# Side-chain replacements in a minibinder against a DUF1902 protein

The target is a DUF1902 domain-containing protein from Enterobacteriaceae: MKFNVFLKVNHGAHWVLSSGSPIFESTLFETRPEAINDLEKFVTGMESPTFIDNDNSDSPSPATVIFKQIDSRWHWTLFFSFNGVRSKIAESSEKGFDSLELAKQKAKIFCNSIVDAPILDQFDIAIPGLGFTKSFEHAHNIGDIHPSSKWVK

The starting design is a helical minibinder of 67 residues: STEYYVRKFYEAKSSRDKRYYFIEAAKAYAIAKGYDEKEVNGLNDDGILDKYGSFGAQAYEEWLASQ

The two are predicted to dock like this:
Amino acid sequence: MKFNVFLKVNHGAHWVLSSGSPIFESTLFETRPEAINDLEKFVTGMESPTFIDNDNSDSPSPATVIFKQIDSRWHWTLFFSFNGVRSKIAESSEKGFDSLELAKQKAKIFCNSIVDAPILDQFDIAIPGLGFTKSFEHAHNIGDIHPSSKWVK
Amino acid sequence: STEYYVRKFYEAKSSRDKRYYFIEAAKAYAIAKGYDEKEVNGLNDDGILDKYGSFGAQAYEEWLASQ
């Protein structure tokens, strides 16, 4: 799992969370520092997700995991509030889980993997000075450049 | 020149070489647009990406359109 910060034509930037394929793409920001600031706020908020068995959004954390039972299988969905606007970040597989306890365990592992993910530029090179990018060994996957990002558009 | 660095970026096979040529293209494009050469050459790689990274993207799009 990794974050990339992509640059856009006309002075835009956004960040993308991926694990082999894109999971979530942020909105477009006017500048790279603004995109990085938003990404840092996202990672900080993800350190303490709230787990909820219902759709009650009265959570102290911007990060909320909601659990639902569908066809006797448990599923989770991760939401995050960006400036008071709730966005769906990710969800469990369509198979679901045998128990609520297993779904909670898997959601916790997923959230922790987000918090621990390296933060890279569009060339998969670590961006210095980001507090959650502690290991450059994670970040140096040479040859994983995505030219099809259309130079981030 | 901007065109040289954009072509080298296009041809580059490694992430490090692509990053290097992208940054050099952004610097060359900024200088060609009249930005202060001492300031541009005084920034580190992330400083160039922060301030002039969009010029790298623009330089590439213009080069593609000219092919």

The binder meets the site mainly through helices 2 and 4. Helix 2 lies against a target loop carrying the acidic D121 and the hydrophobic F123 and I125, and also reaches the target's strand residue L7. Helix 4 faces R32 and P33 on a target helix, along with the target's loop residues V9 and P128. The target's I145 and W151 supply further contacts at the start.

All structures and outcomes here come from a model's predictions, with nothing measured at the bench. Each design is built on the best one so far, the current lead, and compared with it.

## 1. S14->F

S14->F is predicted to be tolerated, with no real change. Neither serine nor phenylalanine keeps a contact with the target from this binder loop, so the ring apparently finds nothing to bury itself against. The starting design remains the current lead.

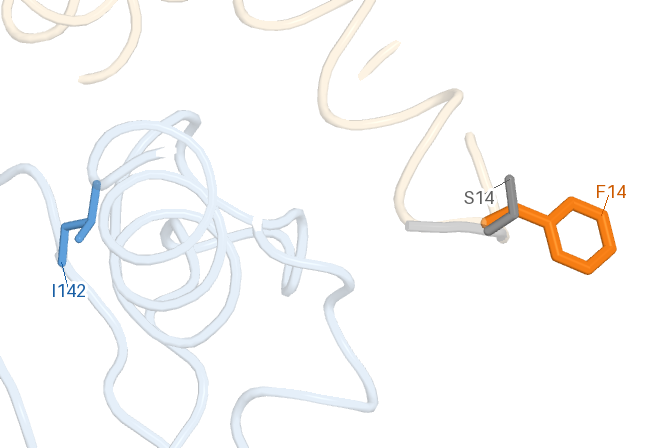
S14->F, with the old side chain in gray, the new one in orange and the target's I142 in blue. Throughout, dashed lines are the polar contacts of just the one model drawn; the description keeps to bonds found in a majority of the models.

## 2. D50->E

D50->E, in helix 4, brings a predicted loss and is dropped. The aspartate forms a salt bridge with the target's R32 and rests against P33, whereas with glutamate the model cannot place the binder reliably. Since the charge is unchanged, the extra methylene probably makes the side chain too long for this spot.

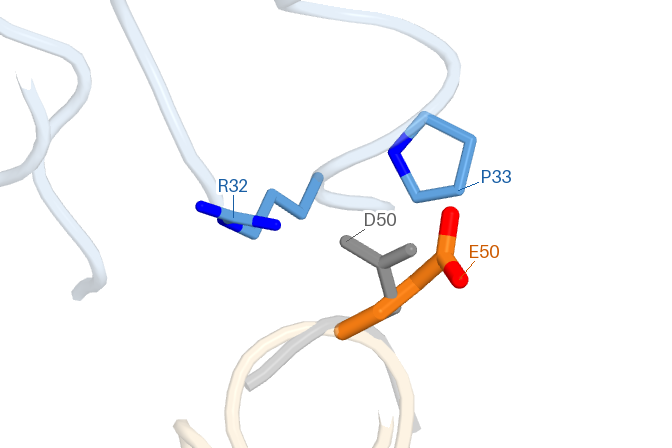
D50->E beside the target's R32 and P33.

## 3. Y60->G

Y60->G leaves the design about level by the score. The tyrosine on helix 4 leans on the target's W151, which glycine hardly reaches, while the binder's F9 picks up a contact with the target's F123. Either the ring contributes little or the new contact offsets its removal. The current lead keeps Y60.

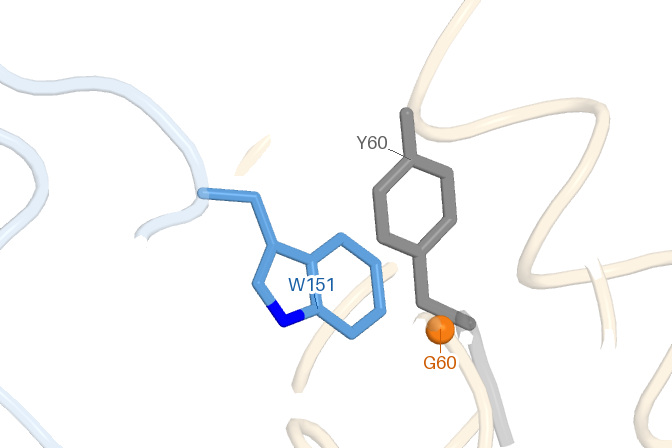
Y60->G and the target's W151.

## 4. R16->S

With R16->S, in helix 2, the model finds binding about as likely as before. Both side chains only graze the target's I125, which suggests that the arginine's length and charge do little for the interface. The replacement is not carried forward.

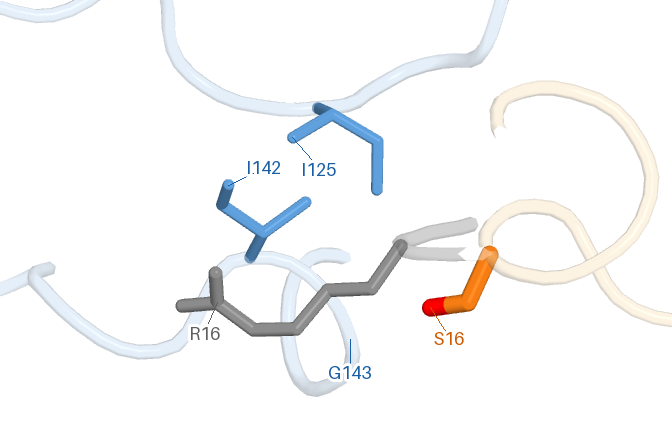
R16->S with target residues I125, I142 and G143.

## 5. R19->H

R19->H is predicted to be damaging, so R19 stays. From helix 2, the arginine pairs with the target's D121 and lies against F123 and I125; the histidine variant has no dependable pose. Shorter and mostly uncharged, histidine is presumably a poor substitute in both roles.

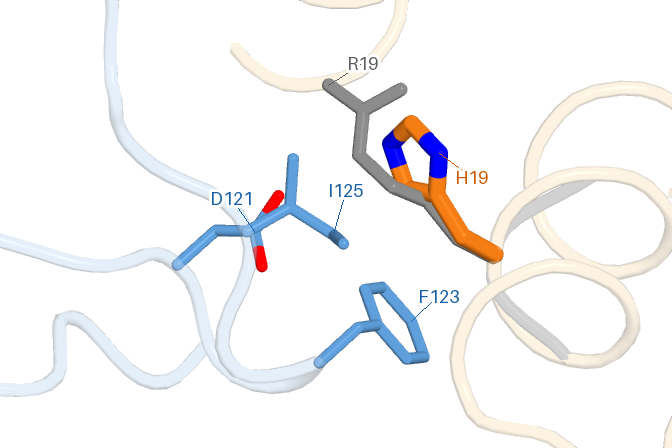
R19->H laid onto the earlier pose, with the target's D121, F123 and I125.

## 6. D46->E

D46->E, in helix 4, gives a large predicted gain and becomes the current lead. Either acid forms a salt bridge with the target's R32 and touches P128, and the one added contact is between the binder's S15 and the target's I125. The longer side chain may let the ion pair form with the binder better seated, but the contacts alone do not explain so large an effect.

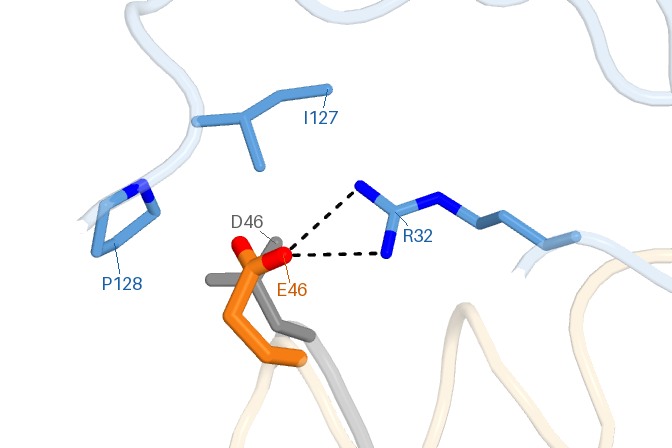
D46->E among target residues R32, I127 and P128.

## 7. S15->N and Q58->I

Together, S15->N and Q58->I are predicted to be advantageous, and both are carried forward. On helix 2, asparagine retains serine's hydrogen bond to the backbone of the target's F123, while its packing shifts from I125 to F123. On helix 4, glutamine only skims the target's V9 and N10, whereas the hydrophobic isoleucine settles against V9 and H11. Either change could be responsible, and this design cannot separate them.

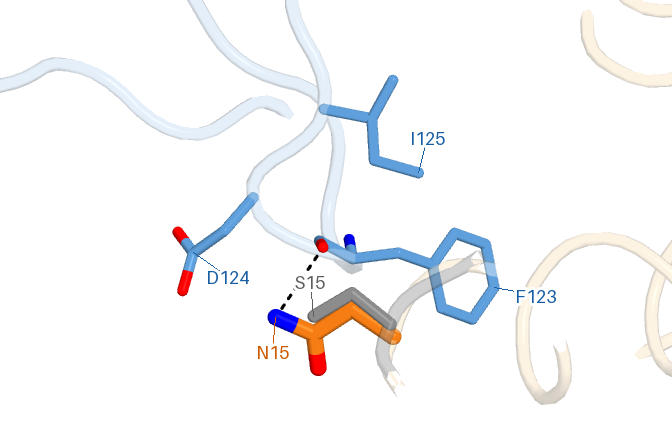
S15->N with the target's F123, D124 and I125.

## 8. D50->A

D50->A makes the design far less likely to bind, by the model, and is set aside. Alanine still touches the target's P33 but cannot form the salt bridge with R32, and the binder's F55 and I58 both come away from the target's H11. Taken with the glutamate result, this suggests that position 50 needs a negative charge on a short side chain.

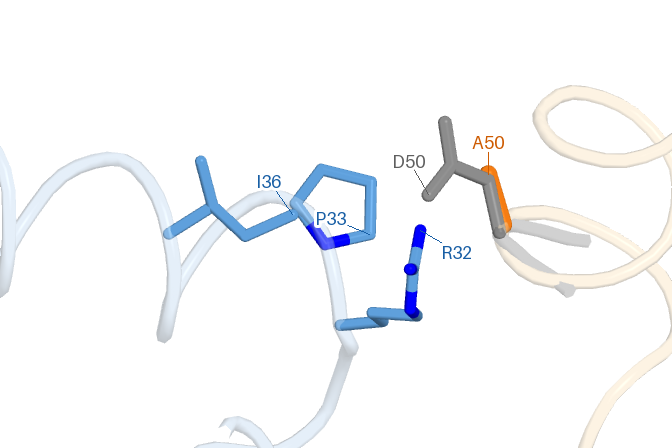
D50->A near target residues R32, P33 and I36.

## 9. F22->T

A large predicted loss follows F22->T, in helix 2. The phenylalanine sits against the target's L7 and F123, linking a strand and a loop, and with threonine no convincing complex emerges. A small, partly polar side chain probably cannot cover that hydrophobic surface. F22 is retained.

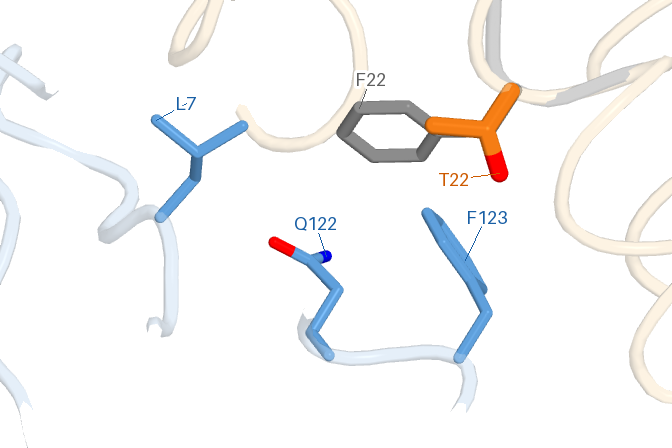
F22->T laid onto the earlier pose, with the target's L7, Q122 and F123.

## 10. S54->R

S54->R, in helix 4, is neutral by the score, leaving the current lead in place. Serine lies against the target's H11, while arginine just brushes V9. The binder's F55 also loses the target's H11, and its I58 loses both V9 and H11. That so much packing can go at no evident cost suggests this edge of the interface is adaptable.

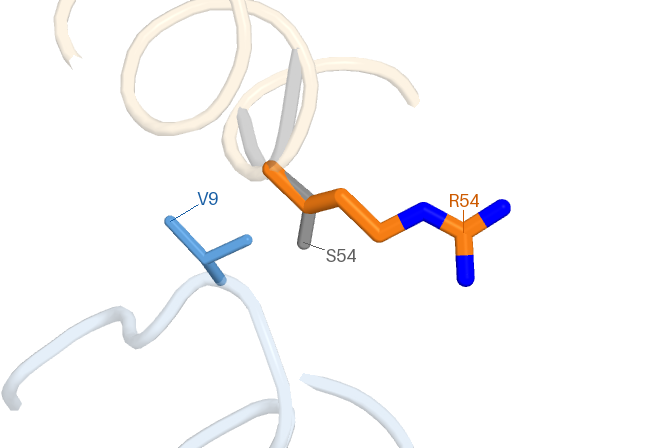
S54->R and the target's V9, with the old binder laid onto the new pose.

## 11. N15->R

The design with N15->R is inferior by the score, so N15 stays. Asparagine contacts the target's F123 and hydrogen-bonds to its backbone; arginine moves both interactions to D124, with no salt bridge to that acid. Serine and asparagine both hold the F123 backbone, so a short polar side chain seems the better match.

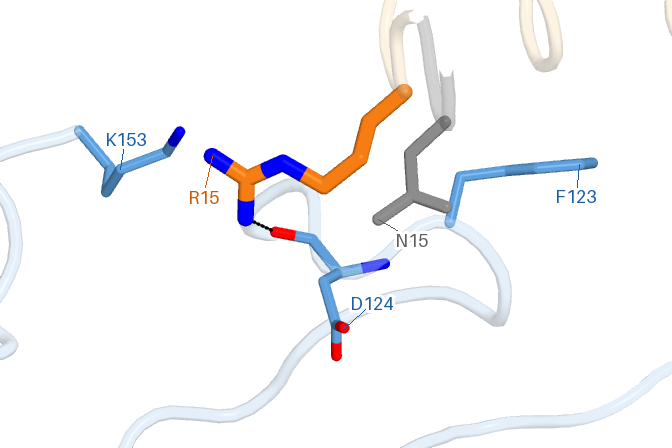
N15->R alongside the target's F123, D124 and K153.

## 12. R19->E

R19->E is predicted to be severely damaging and is discarded. Where arginine engages the target's D121, F123 and I125, glutamate leaves the binder's placement uncertain. Reversing the charge would put a carboxylate opposite D121, likely turning attraction into repulsion.

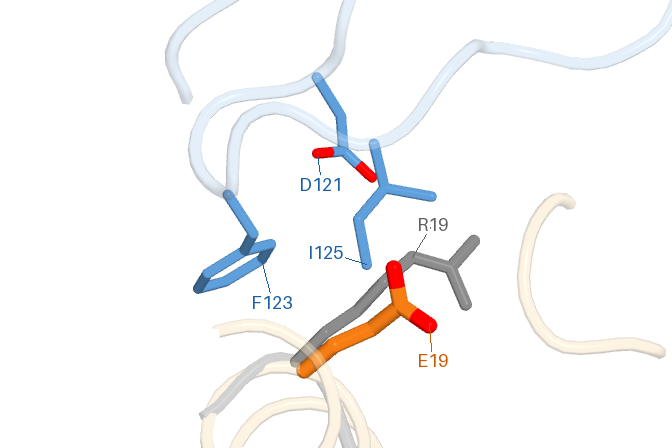
R19->E on the earlier pose, with target residues D121, F123 and I125.

## 13. R19->Y

By the model, R19->Y makes binding much less likely, and the current lead is unchanged. Tyrosine could in principle cover the target's F123 and I125 as arginine does, but it has no positive charge for D121, and no reliable pose results. As with histidine, a ring appears unable to stand in for a long, flexible cation.

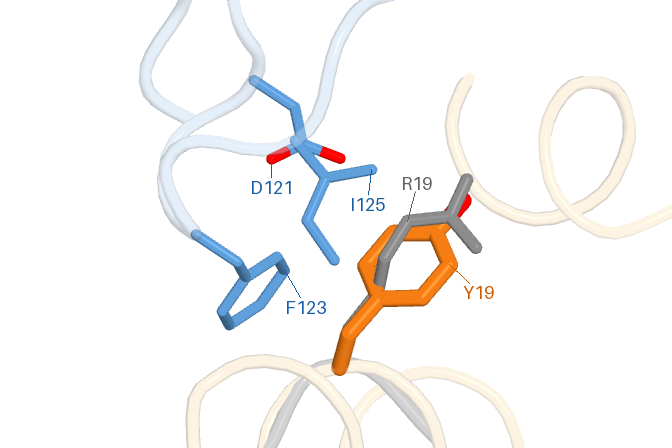
R19->Y on the earlier pose, beside the target's D121, F123 and I125.

## 14. D50->E

D50->E, now made alongside N15, E46 and I58, produces a large predicted loss. Aspartate's contacts with the target's R32 and P33 again give way to an ill-defined complex. Seeing this in two backgrounds strengthens the inference that length matters here, even though the same lengthening is favored at binder position 46. D50 is kept.

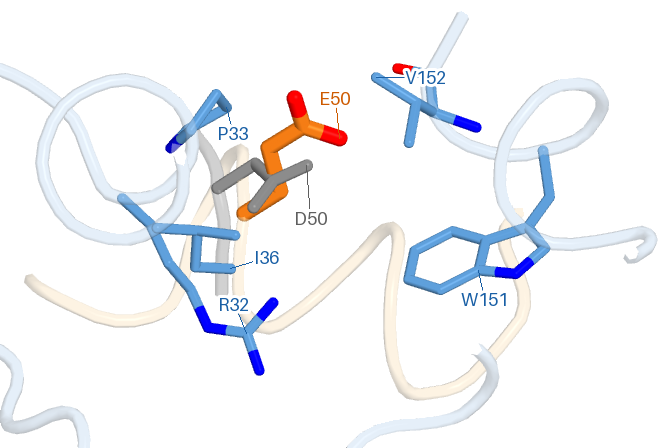
D50->E with target residues R32, P33, I36, W151 and V152.

## 15. E61->V

E61->V, in helix 4, is predicted to be tolerated without benefit and is not adopted. Glutamate rests on the target's V9, which the shorter valine scarcely meets. A more hydrophobic side chain presumably offers little if it falls short of its neighbor.

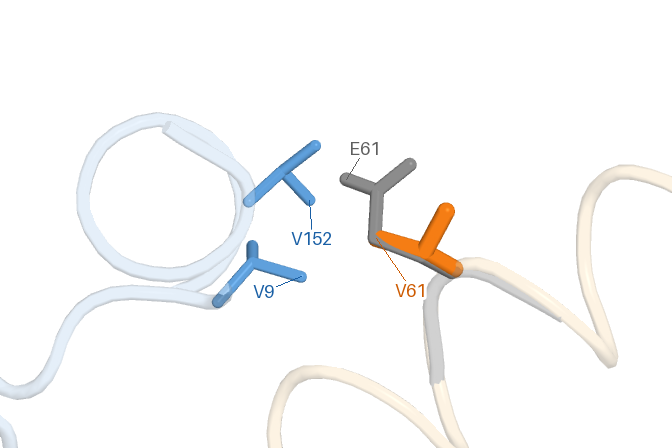
E61->V with the target's V9 and V152, the old binder laid onto the new pose.

## 16. A57->L

A57->L is superior by the score and joins the current lead. From helix 4, alanine reaches only the target's V9, whereas leucine spreads across L7, K8 and V9. Meanwhile the binder's K18 loosens from the target's F123, and its I58 from V9 and H11. The broader nonpolar contact along the target strand seems to outweigh those losses.

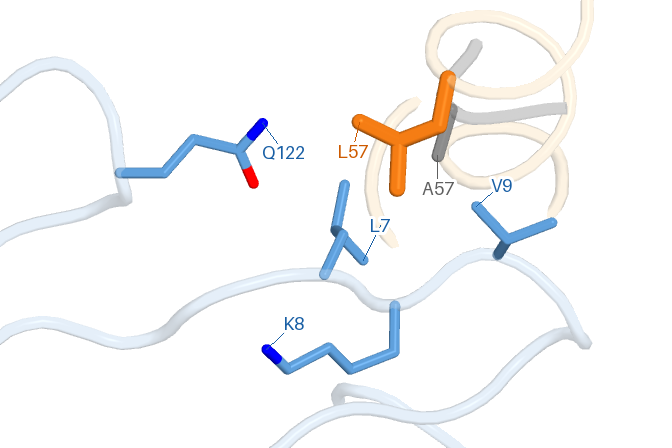
A57->L beside target residues L7, K8, V9 and Q122.

## 17. K18->L and E61->Y

Combining K18->L with E61->Y is predicted to be very damaging, and neither is kept. In the current lead, K18 on helix 2 only grazes the target's F123, and E61 on helix 4 is similarly marginal at V9, yet the variant has no trustworthy pose. Such light contacts do not explain the loss, and it cannot be assigned to either replacement alone.

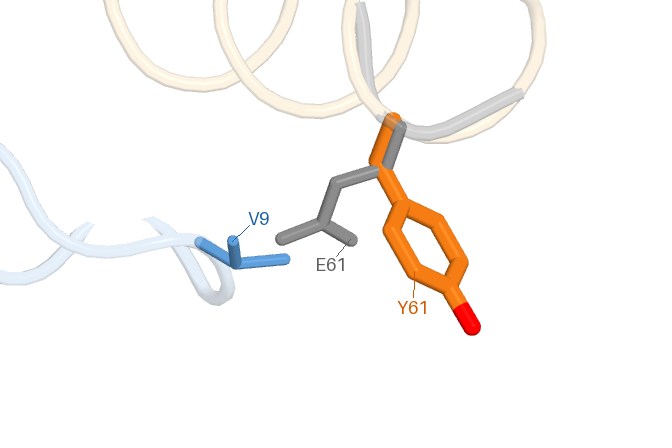
E61->Y laid onto the earlier pose, with the target's V9.

## 18. S54->N and I58->K

S54->N with I58->K yields neither a predicted gain nor a loss, so the current lead stands. Serine's hydrogen bond and packing with the target's H11 are exchanged for asparagine's glancing contacts with L7, K8 and G12. The binder's I58 is already only just in reach of the target's V9, and lysine finds no lasting partner, while the binder's E61 regains V9. This stretch of helix 4 again looks adaptable.

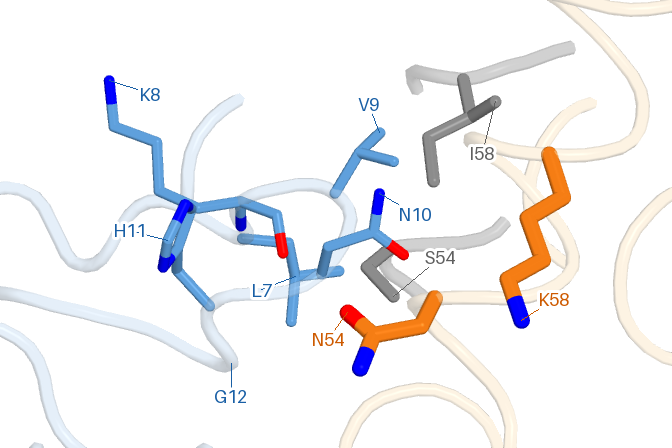
S54->N and I58->K along the target segment from L7 to G12.

## 19. R19->K and F22->K

The pair R19->K and F22->K is far inferior by the score and is not carried forward. In the current lead these binder positions cover the target's L7, D121, F123 and I125; with two lysines, the model settles on no clear arrangement. Lysine at 19 keeps the charge but lacks arginine's flat guanidinium group, and lysine at 22 would bring a charge to a hydrophobic patch. Either or both could account for the loss.

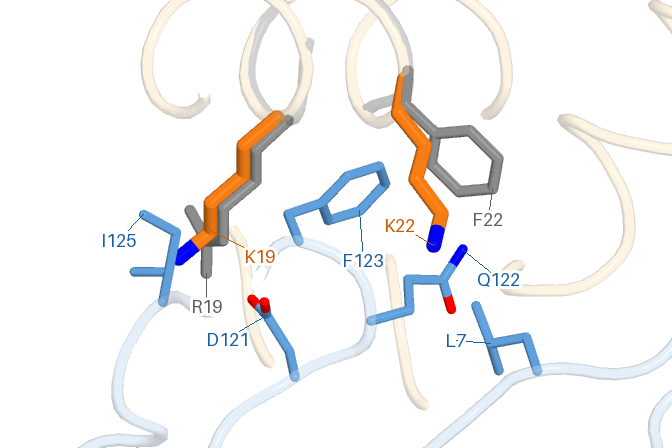
R19->K and F22->K on the earlier pose, with the target's L7, D121, Q122, F123 and I125.

## The final design and what the target wants

The best design overall is design 16: STEYYVRKFYEAKSNRDKRYYFIEAAKAYAIAKGYDEKEVNGLNDEGILDKYGSFGLIAYEEWLASQ

It carries S15->N, D46->E, A57->L and Q58->I. Its interface is modelled with confidence, and it is predicted to be far more likely to bind than the start.

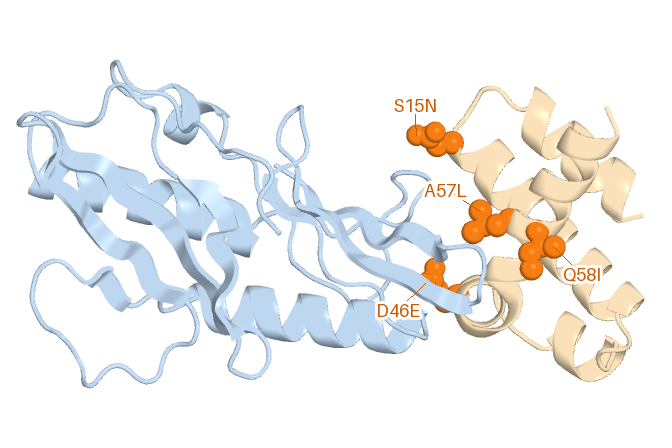
The final complex, with the target in pale blue, the binder in pale orange and the side chains that differ from the start as orange spheres.

On binder helix 2, the predictions favor arginine at 19, pairing with the target's D121 while lying across F123 and I125, and a large hydrophobic residue, here phenylalanine, at 22 against the target's L7 and F123. Binder position 15 suits a short polar residue that can hydrogen-bond to the target's F123 backbone.

On helix 4, they favor two acids of different lengths around the target's R32: glutamate at 46, despite its closeness to the target's like-charged D121, and aspartate at 50. The binder's L49 also rests on R32, though it is never varied. Leucine is preferred to alanine at 57, where it covers the target's L7, K8 and V9. The binder's S54 and F55 meet the target's H11, but those contacts appear less critical, and the replacements tried singly at binder positions 14, 16, 54, 60 and 61 change little.

The predictions argue against a ring or an acid at 19, a small polar residue at 22, arginine at 15, and lengthening or removing the acid at 50. They also disfavor lysines at both 19 and 22, and leucine at 18 combined with tyrosine at 61.